The target was a cadherin domain-containing protein from an Oscillospiraceae bacterium: MNENISPPPETGTGYLVVQVTTANNAIPLANAAVTIRESDGGTVLYELRSGPDGRTDRVGLSAPPRSLSMSPSENRPYALYNIEVRLSDYENAFYQNVPVFDGITAIQQANLRPTPENGSPGDFTLNDGQQFEGEEPKLWRG

The starting binder was a 113-residue nanobody, numbered here sequentially: DVQLVESGGGLVQPGGSLRLSCAASESISKIAITAWYRQGPGEQRELVAVIAGSDFTAYADSVKGRFTISRDNAKNMVYLLMSNLRPEDTAVYYCNRLGDEPWGQGTQVTVSS

In silico complex, binder last:
């Protein structure tokens, strides 16, 4: 049952959609500018706009082959990207280290907060986007 | 070592729903990425869904729109809600820290009329 087994490809491709909303994800926001960069912060890979449903087009991004997620390895089975989301009258949002996996469509939720009328965001921090709430996992044995 | 234990599998008819649970031995909030995998009969284990924090989810195309991954930090749980189940969803489902060994025993889901 495995007649087409071949070596895994050297690189894979994952996909990313950014969903831009406000009001605790209840209201989609159109025409938000979305910038996707390599995790090193330098190379811009995509400049996108959210549509009427708040979603960007789905884009392809390089990722390690999915075979790495099935065995012990020191290599990560995902690649990391940074996302910036901007829309007038809303605070900018930044998401660092967004993981993208071979053959998987990732959805990054970006719930924007309106800019305060007096321009003083005191109690509100911009969505500084931390996708990991703990340590990044090691991808070999635990 | 953090241990993740799967439960909630069972026999279900096509079109039905089932919620799988993943219980962590330590605070789930300390786990950066939690994933559900599945392995059908005679098939390779495949990544099905990923959650990182509360704002990031990812899904295989074969389950997108039908499956929802979520986490509850207070209960130390990760869930996979499966809706509109199909016979091809029959598999042993595993909850894992993204490829961390050893794998758990998994929980069997069987979709059969």
């Amino acid at each position: 049952m495995n007649e087409n087994i071949s070596p895994p490809p050297e690189t894979g491709t994952g996909y990313l959609v950014v969903q831009v909303t406000t009001a605790n994800n209840a209201i989609p926001l159109a025409n938000a500018a979305v910038t996707i960069r390599e995790s090193d912060g330098g190379t811009v890979l995509y400049e996108l706009r959210s549509g009427p449903d708040g979603r960007t087009d789905r884009v392809g991004l390089s990722a390690p082959p999915r075979s790495l997620s099935m065995s012990p390895s020191e290599n990560r089975p995902y690649a990391l990207y940074n996302i910036e989301v901007r829309l007038s009258d809303y605070e900018n949002a930044f998401y660092q280290n967004v993981p993208v996996f071979d053959g998987i469509t990732a959805i990054q939720q970006a719930n924007l907060r309106p800019t305060p009328e007096n321009g003083s965001p005191g109690d509100f921090t911009l969505n500084d986007g931390q996708q990991f709430e703990g340590e990044e996992p090691k991808l070999w044995r635990g | 070592d953090v241990q993740l234990v799967e439960s909630g599998g069972g026999l279900v008819q096509p079109g039905g729903s089932l919620r799988l649970s993943c219980a962590a031995s330590e605070s789930i909030s300390k786990i950066a990425i939690t994933a559900w995998y599945r392995q059908g009969p005679g098939e390779q284990r495949e990544l099905v869904a990923v959650i990182a924090g509360s704002d990031f989810t990812a899904y295989a195309d074969s389950v997108k729109g039908r499956f929802t991954i979520s986490r509850d930090n207070a209960k130390n749980m990760v869930y996979l809600l499966m809706s509109n189940l199909r016979p091809e969803d029959t598999a042993v489902y595993y909850c894992n820290r993204l490829g961390d060994e050893p794998w758990g025993q998994g929980t069997q889901v069987t979709v059969s009329s």

The site comprised target strands bearing Val98, Pro99 and Thr105 to Gln109, a helical segment at Ser69, and loops bearing Tyr78, Phe101 and Pro137 to Gly142. All structures and outcomes below were computed rather than measured, and real binding may differ. Each mutant was made from the best design so far, called the parent.

## Mutant 1: F56L

Binder Phe56, in CDR2, had no assignable contacts because the starting nanobody could not be placed reliably. F56L yielded a tighter predicted binder and became the parent. Leu56 rested against target Val98, Pro99, Ala106 and Gln108, suggesting that this largely nonpolar patch accommodated leucine better than an aromatic ring.

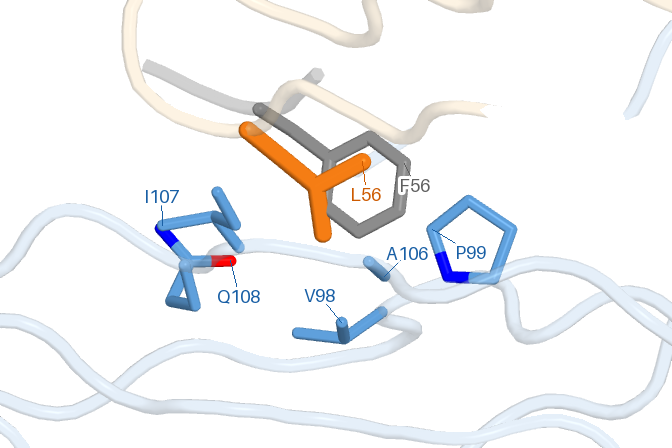
F56L, with the old side chain in gray, the new in orange, and target Val98, Pro99, Ala106 and Gln108 in blue. These views use one predicted model apiece and draw its polar contacts as dashes; only those that persist from model to model count as bonds in the text.

## Mutant 2: I33F/A58P

Binder Ile33, in CDR1, touched target Tyr78, while Ala58, in CDR2, touched target Ala106. In the model, I33F/A58P rendered the binder far less sticky, and the parent was kept. No dependable pose remained. The ring may have been too bulky, or proline may have distorted the CDR2 backbone.

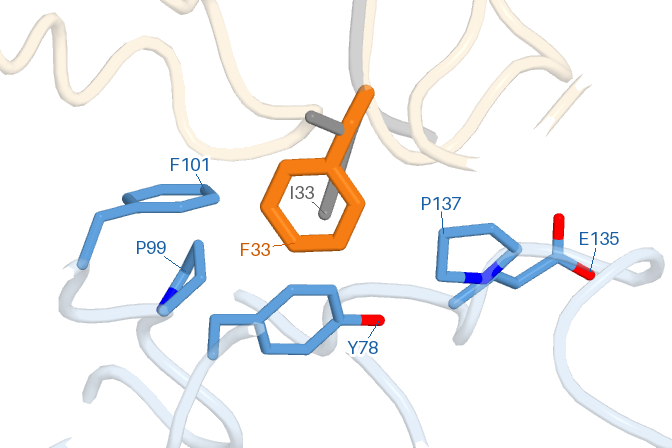
I33F overlaid on the parent's pose, near target Tyr78, Pro99 and Phe101.

## Mutant 3: A58D

A58D placed a carboxylate where the binder's methyl group had met target Ala106. Predicted binding got worse, and the mutation was dropped. The nanobody's placement became uncertain, perhaps because a larger, charged group was hard to bury against the target strand.

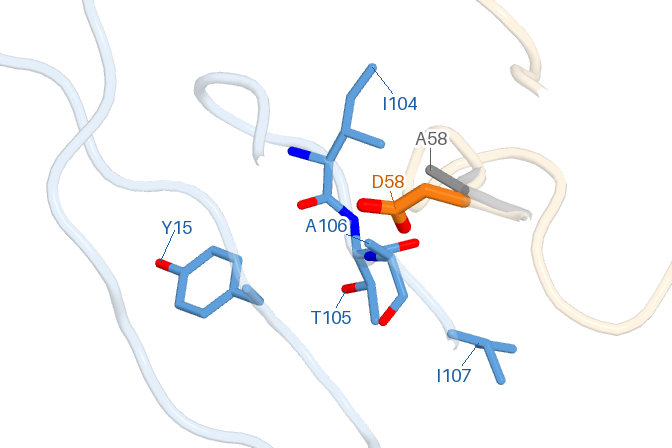
A58D overlaid on the parent's pose, near target Ile104, Thr105 and Ala106.

## Mutant 4: V50L/L56T

In CDR2, Val50 contacted target Phe101, and Leu56 covered the patch around target Val98. The affinity of V50L/L56T was estimated to be far below that of the parent, which was retained. No clear binding mode emerged. Threonine probably covered less nonpolar surface, although the longer Leu50 could also have crowded the target.

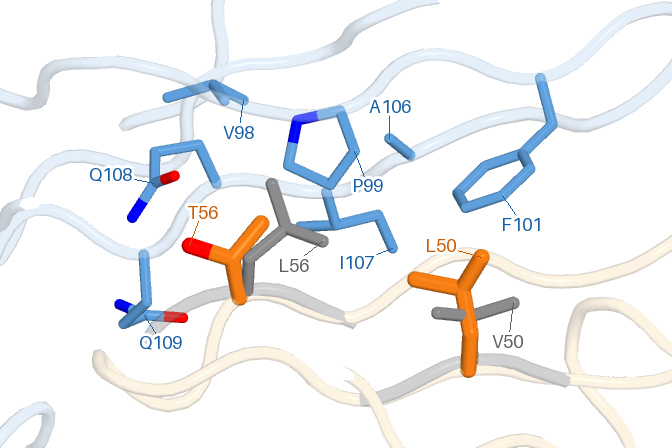
V50L/L56T overlaid on the parent's pose, near target Val98, Pro99, Phe101 and Ala106.

## Mutant 5: G53R/L56Q

Binder Gly53 had no consistent partner, unlike Leu56 on its nonpolar patch. G53R/L56Q yielded a much looser predicted binder and was discarded. The model could not settle on a pose. A polar amide may have suited the patch poorly, or arginine may have disturbed the CDR2 turn.

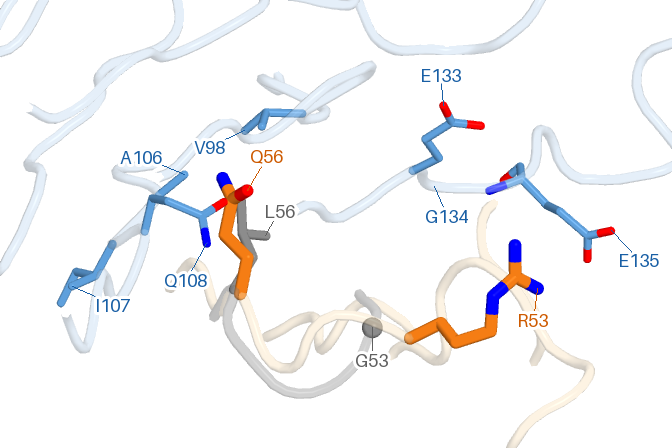
G53R/L56Q overlaid on the parent's pose, near target Val98, Gln108 and Glu133.

## Mutant 6: I33Y/L98K

Binder Ile33 and CDR3 residue Leu98 both touched target Tyr78, and the leucine also reached target Phe101. I33Y/L98K left the binder far less sticky in the prediction, so the parent stood. No trustworthy complex was obtained. A charge against the aromatic rings and excess bulk at position 33 were both plausible causes.

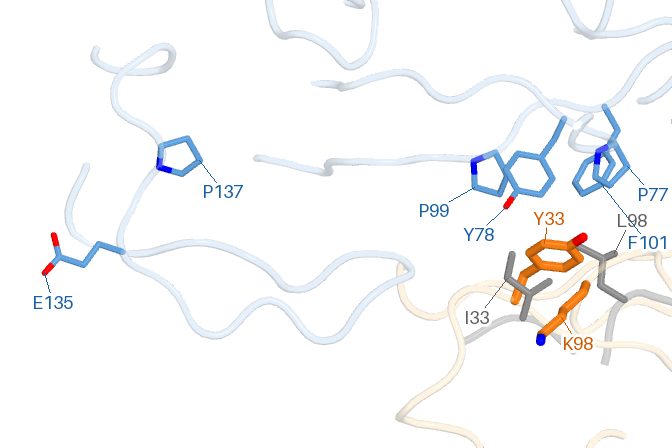
I33Y/L98K with target Pro77, Tyr78, Pro99 and Phe101.

## Mutant 7: A32N/I33N

In CDR1, Ala32 lacked a stable contact, whereas Ile33 leaned on target Tyr78. With A32N/I33N, computed binding got far worse, and the pair was rejected. The pose was again unreliable, possibly because asparagine could not replace isoleucine's hydrophobic contact, though neither mutation was tested alone.

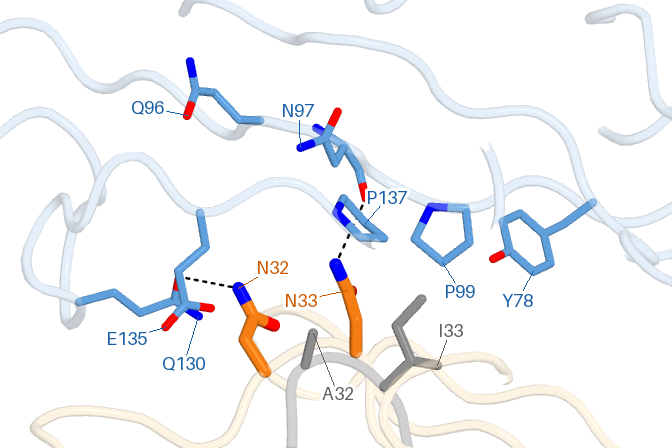
A32N/I33N with target Tyr78, Pro99, Glu135 and Pro137.

## Mutant 8: I33M/T57E

Binder Ile33 met target Tyr78, and binder Thr57 shared a main-chain hydrogen bond with target Ile107. The estimated affinity of I33M/T57E exceeded the parent's, and both mutations were carried forward. The pose shifted, with Met33 reaching target Pro99 as well as Tyr78, while Glu57 preserved the backbone bond. Flexible methionine may have fitted between these rings better, but its contribution could not be separated from glutamate's.

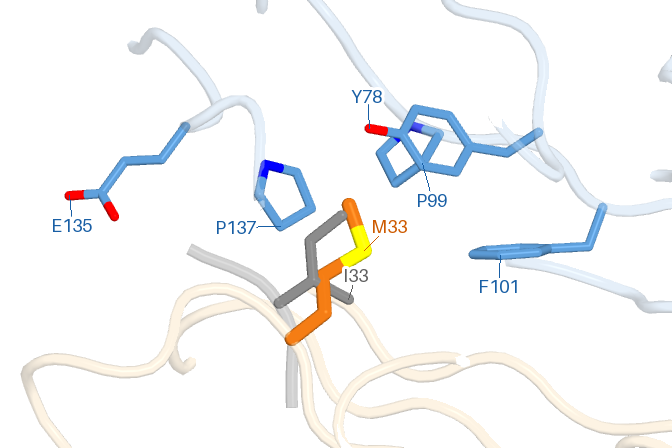
I33M with target Tyr78, Pro99, Phe101 and Pro137.

## Mutant 9: L98F

Binder Leu98 now contacted target Tyr78, Phe101 and Leu139. L98F yielded a binder predicted to be about equivalent to the parent and was not adopted. The ring kept target Tyr78 and Phe101 but exchanged Leu139 for Ser69 and Pro77.

Elsewhere, binder Met33 and Leu56 gained contacts with target Phe101 and Ala106, respectively, and binder Tyr37 hydrogen-bonded to the target's Ser69 backbone. Binder Leu47 lost target Phe101. These changes apparently balanced out.

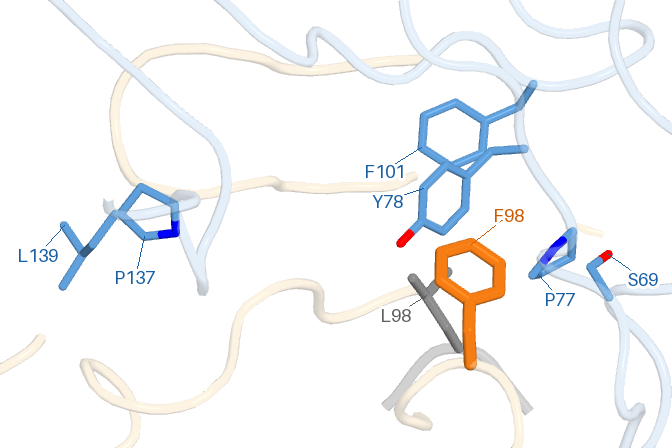
L98F with target Ser69, Pro77, Tyr78, Phe101 and Leu139.

## Mutant 10: A58G

A58G removed the binder methyl group that lay against target Ala106. It rendered the modelled binder stickier, giving a new parent. Gly58 only grazed target Ile104, Thr105 and Ala106, while framework Tyr37 gained a hydrogen bond to the backbone of target Ser69. Together with A58D, this suggested a cramped position, where losing the side chain let the binder settle more favorably.

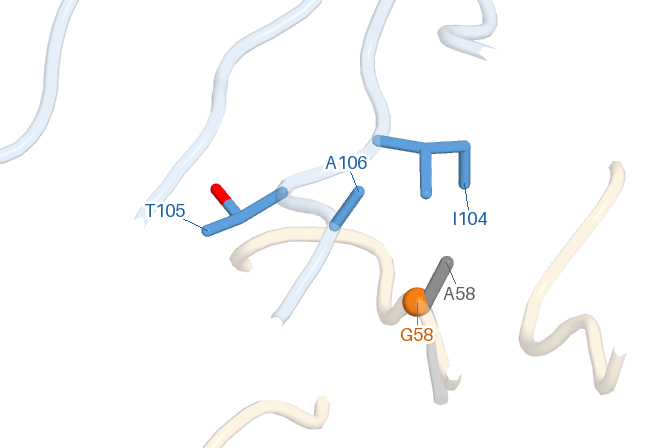
A58G with target Ile104, Thr105 and Ala106.

## Mutant 11: D55N/L98F

Binder Asp55, in CDR2, made backbone hydrogen bonds to target Gln108 and Gln109, while binder Leu98 touched target Tyr78, Phe101 and Leu139. With D55N/L98F, predicted binding got better, and this mutant became the parent.

Asn55 kept the backbone bonds and added a hydrogen bond to target Glu133. Phe98 lay against target Ser69, Phe101 and Leu139, and binder Gly99 formed a main-chain bond with that serine. Removing a negative charge near the target glutamate may have helped. L98F alone had been neutral, but in a different parent, so the gain could not be assigned firmly to D55N.

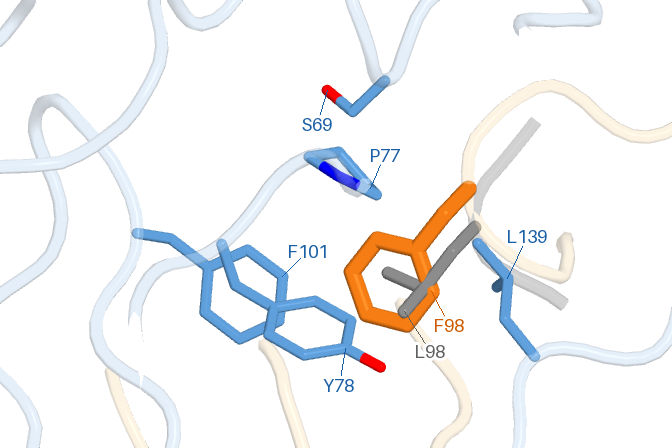
L98F in the double mutant, with target Ser69, Tyr78, Phe101 and Leu139.

## Mutant 12: E101D

Binder Glu101, in CDR3, rested on target Pro72. The affinity of E101D was estimated to be close to that of the parent, which was kept. Aspartate retained the proline contact, so the extra length seemed unnecessary. Binder Met33 gained target Phe132, while binder Asn55 lost its bond to target Glu133.

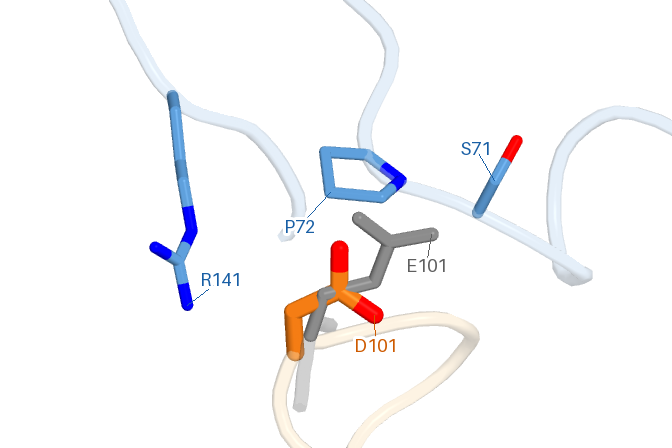
E101D with target Ser71, Pro72 and Arg141.

## Mutant 13: M33L/V50A

Binder Met33 spanned target Tyr78, Pro99, Phe101 and Pro137, and binder Val50 touched the same phenylalanine. M33L/V50A yielded a far looser predicted binder and was set aside. Leu33 reached only target Tyr78 and Phe132, and Ala50 made no lasting contact. Binder Asn55, Leu56 and Phe98 also lost target Glu133, Ala106 and Leu139, respectively. Shortening both side chains probably left target Phe101 poorly covered and loosened the surrounding interface.

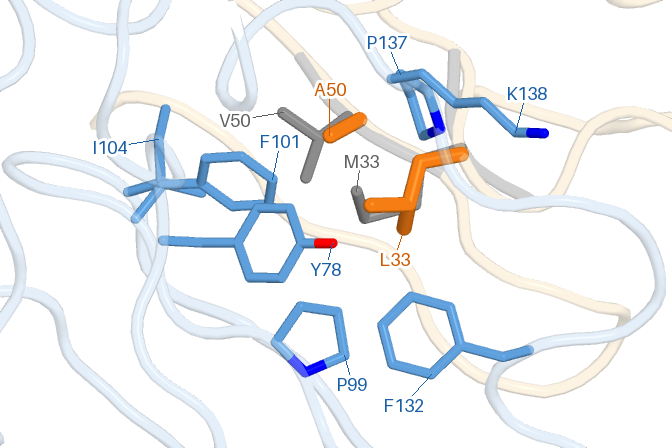
M33L/V50A with target Tyr78, Pro99, Phe101, Phe132 and Pro137.

## Mutant 14: Y59F

Binder Tyr59, in CDR2, shared a main-chain hydrogen bond with target Thr105 and touched target Ile107. Y59F left the modelled binder about as sticky as before, and the parent stayed. The backbone bond survived, although the Ile107 contact and the bond from binder Asn55 to target Glu133 disappeared. Neither these nor the hydroxyl appeared essential.

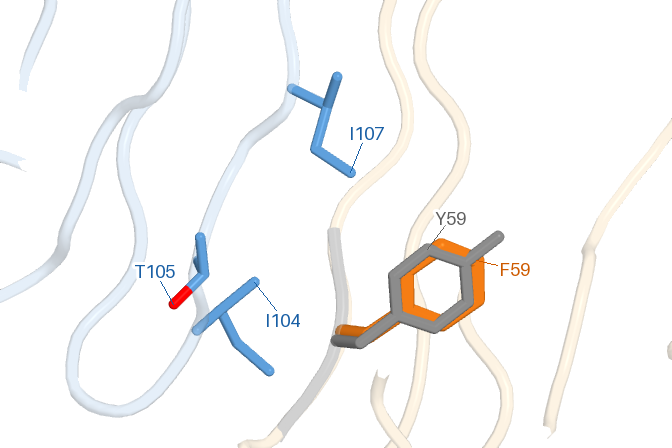
Y59F with target Ile104, Thr105 and Ile107.

## Mutant 15: G58Y/R97E

Binder Gly58 skimmed target Ile104 to Ala106, while CDR3 residue Arg97 lay against target Trp140 and hydrogen-bonded to its backbone. With G58Y/R97E, predicted binding got far worse, and the parent was retained. No credible pose was found. Tyrosine probably overfilled position 58, and the charge reversal may have disrupted the tryptophan contact.

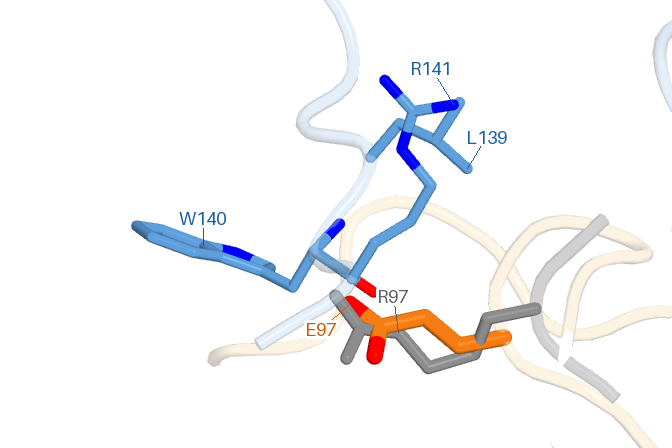
R97E overlaid on the parent's pose, near target Leu139, Trp140 and Arg141.

## What the target favored

The best design was mutant 11, which carried I33M/D55N/F56L/T57E/A58G/L98F and had a confidently modelled interface, with far better predicted binding than the start.

Its sequence was: DVQLVESGGGLVQPGGSLRLSCAASESISKIAMTAWYRQGPGEQRELVAVIAGSNLEGYADSVKGRFTISRDNAKNMVYLLMSNLRPEDTAVYYCNRFGDEPWGQGTQVTVSS

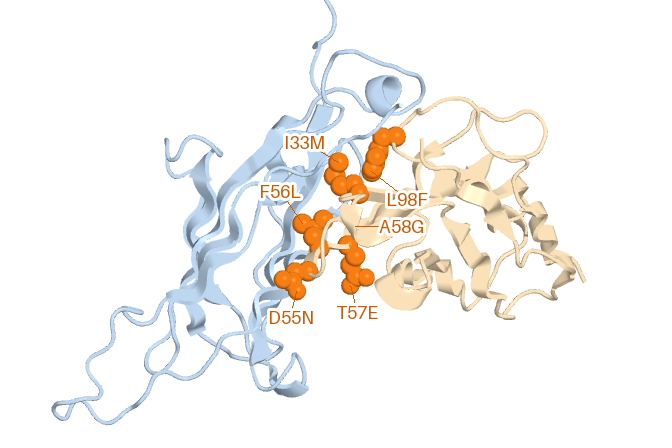
The final complex, with the target in pale blue, the binder in pale orange, and side chains that differ from the start as orange spheres.

The predictions favored a binder that paired its backbone at positions 55, 57 and 59 with target Gln109, Ile107 and Thr105. Along this stretch, they preferred leucine at 56 for the nonpolar patch and glycine at 58, with neutral asparagine a reasonable choice at 55.

Beside it, hydrophobic binder residues Met33, Val50 and Phe98 surrounded target Phe101, with methionine also reaching Tyr78, and leucine serving comparably at 98 in an earlier parent. Binder Tyr37 and Gly99 hydrogen-bonded to target Ser69, and binder Arg97 to target Trp140. Conservative changes at binder positions 59 and 101 were tolerated.

The predictions argued against aspartate at binder position 58. On the less certain evidence of double mutants, they also disfavored proline or tyrosine there, polar residues at 33, 56 or 98, aromatic rings or leucine at 33, resizing Val50, and reversing the charge of Arg97.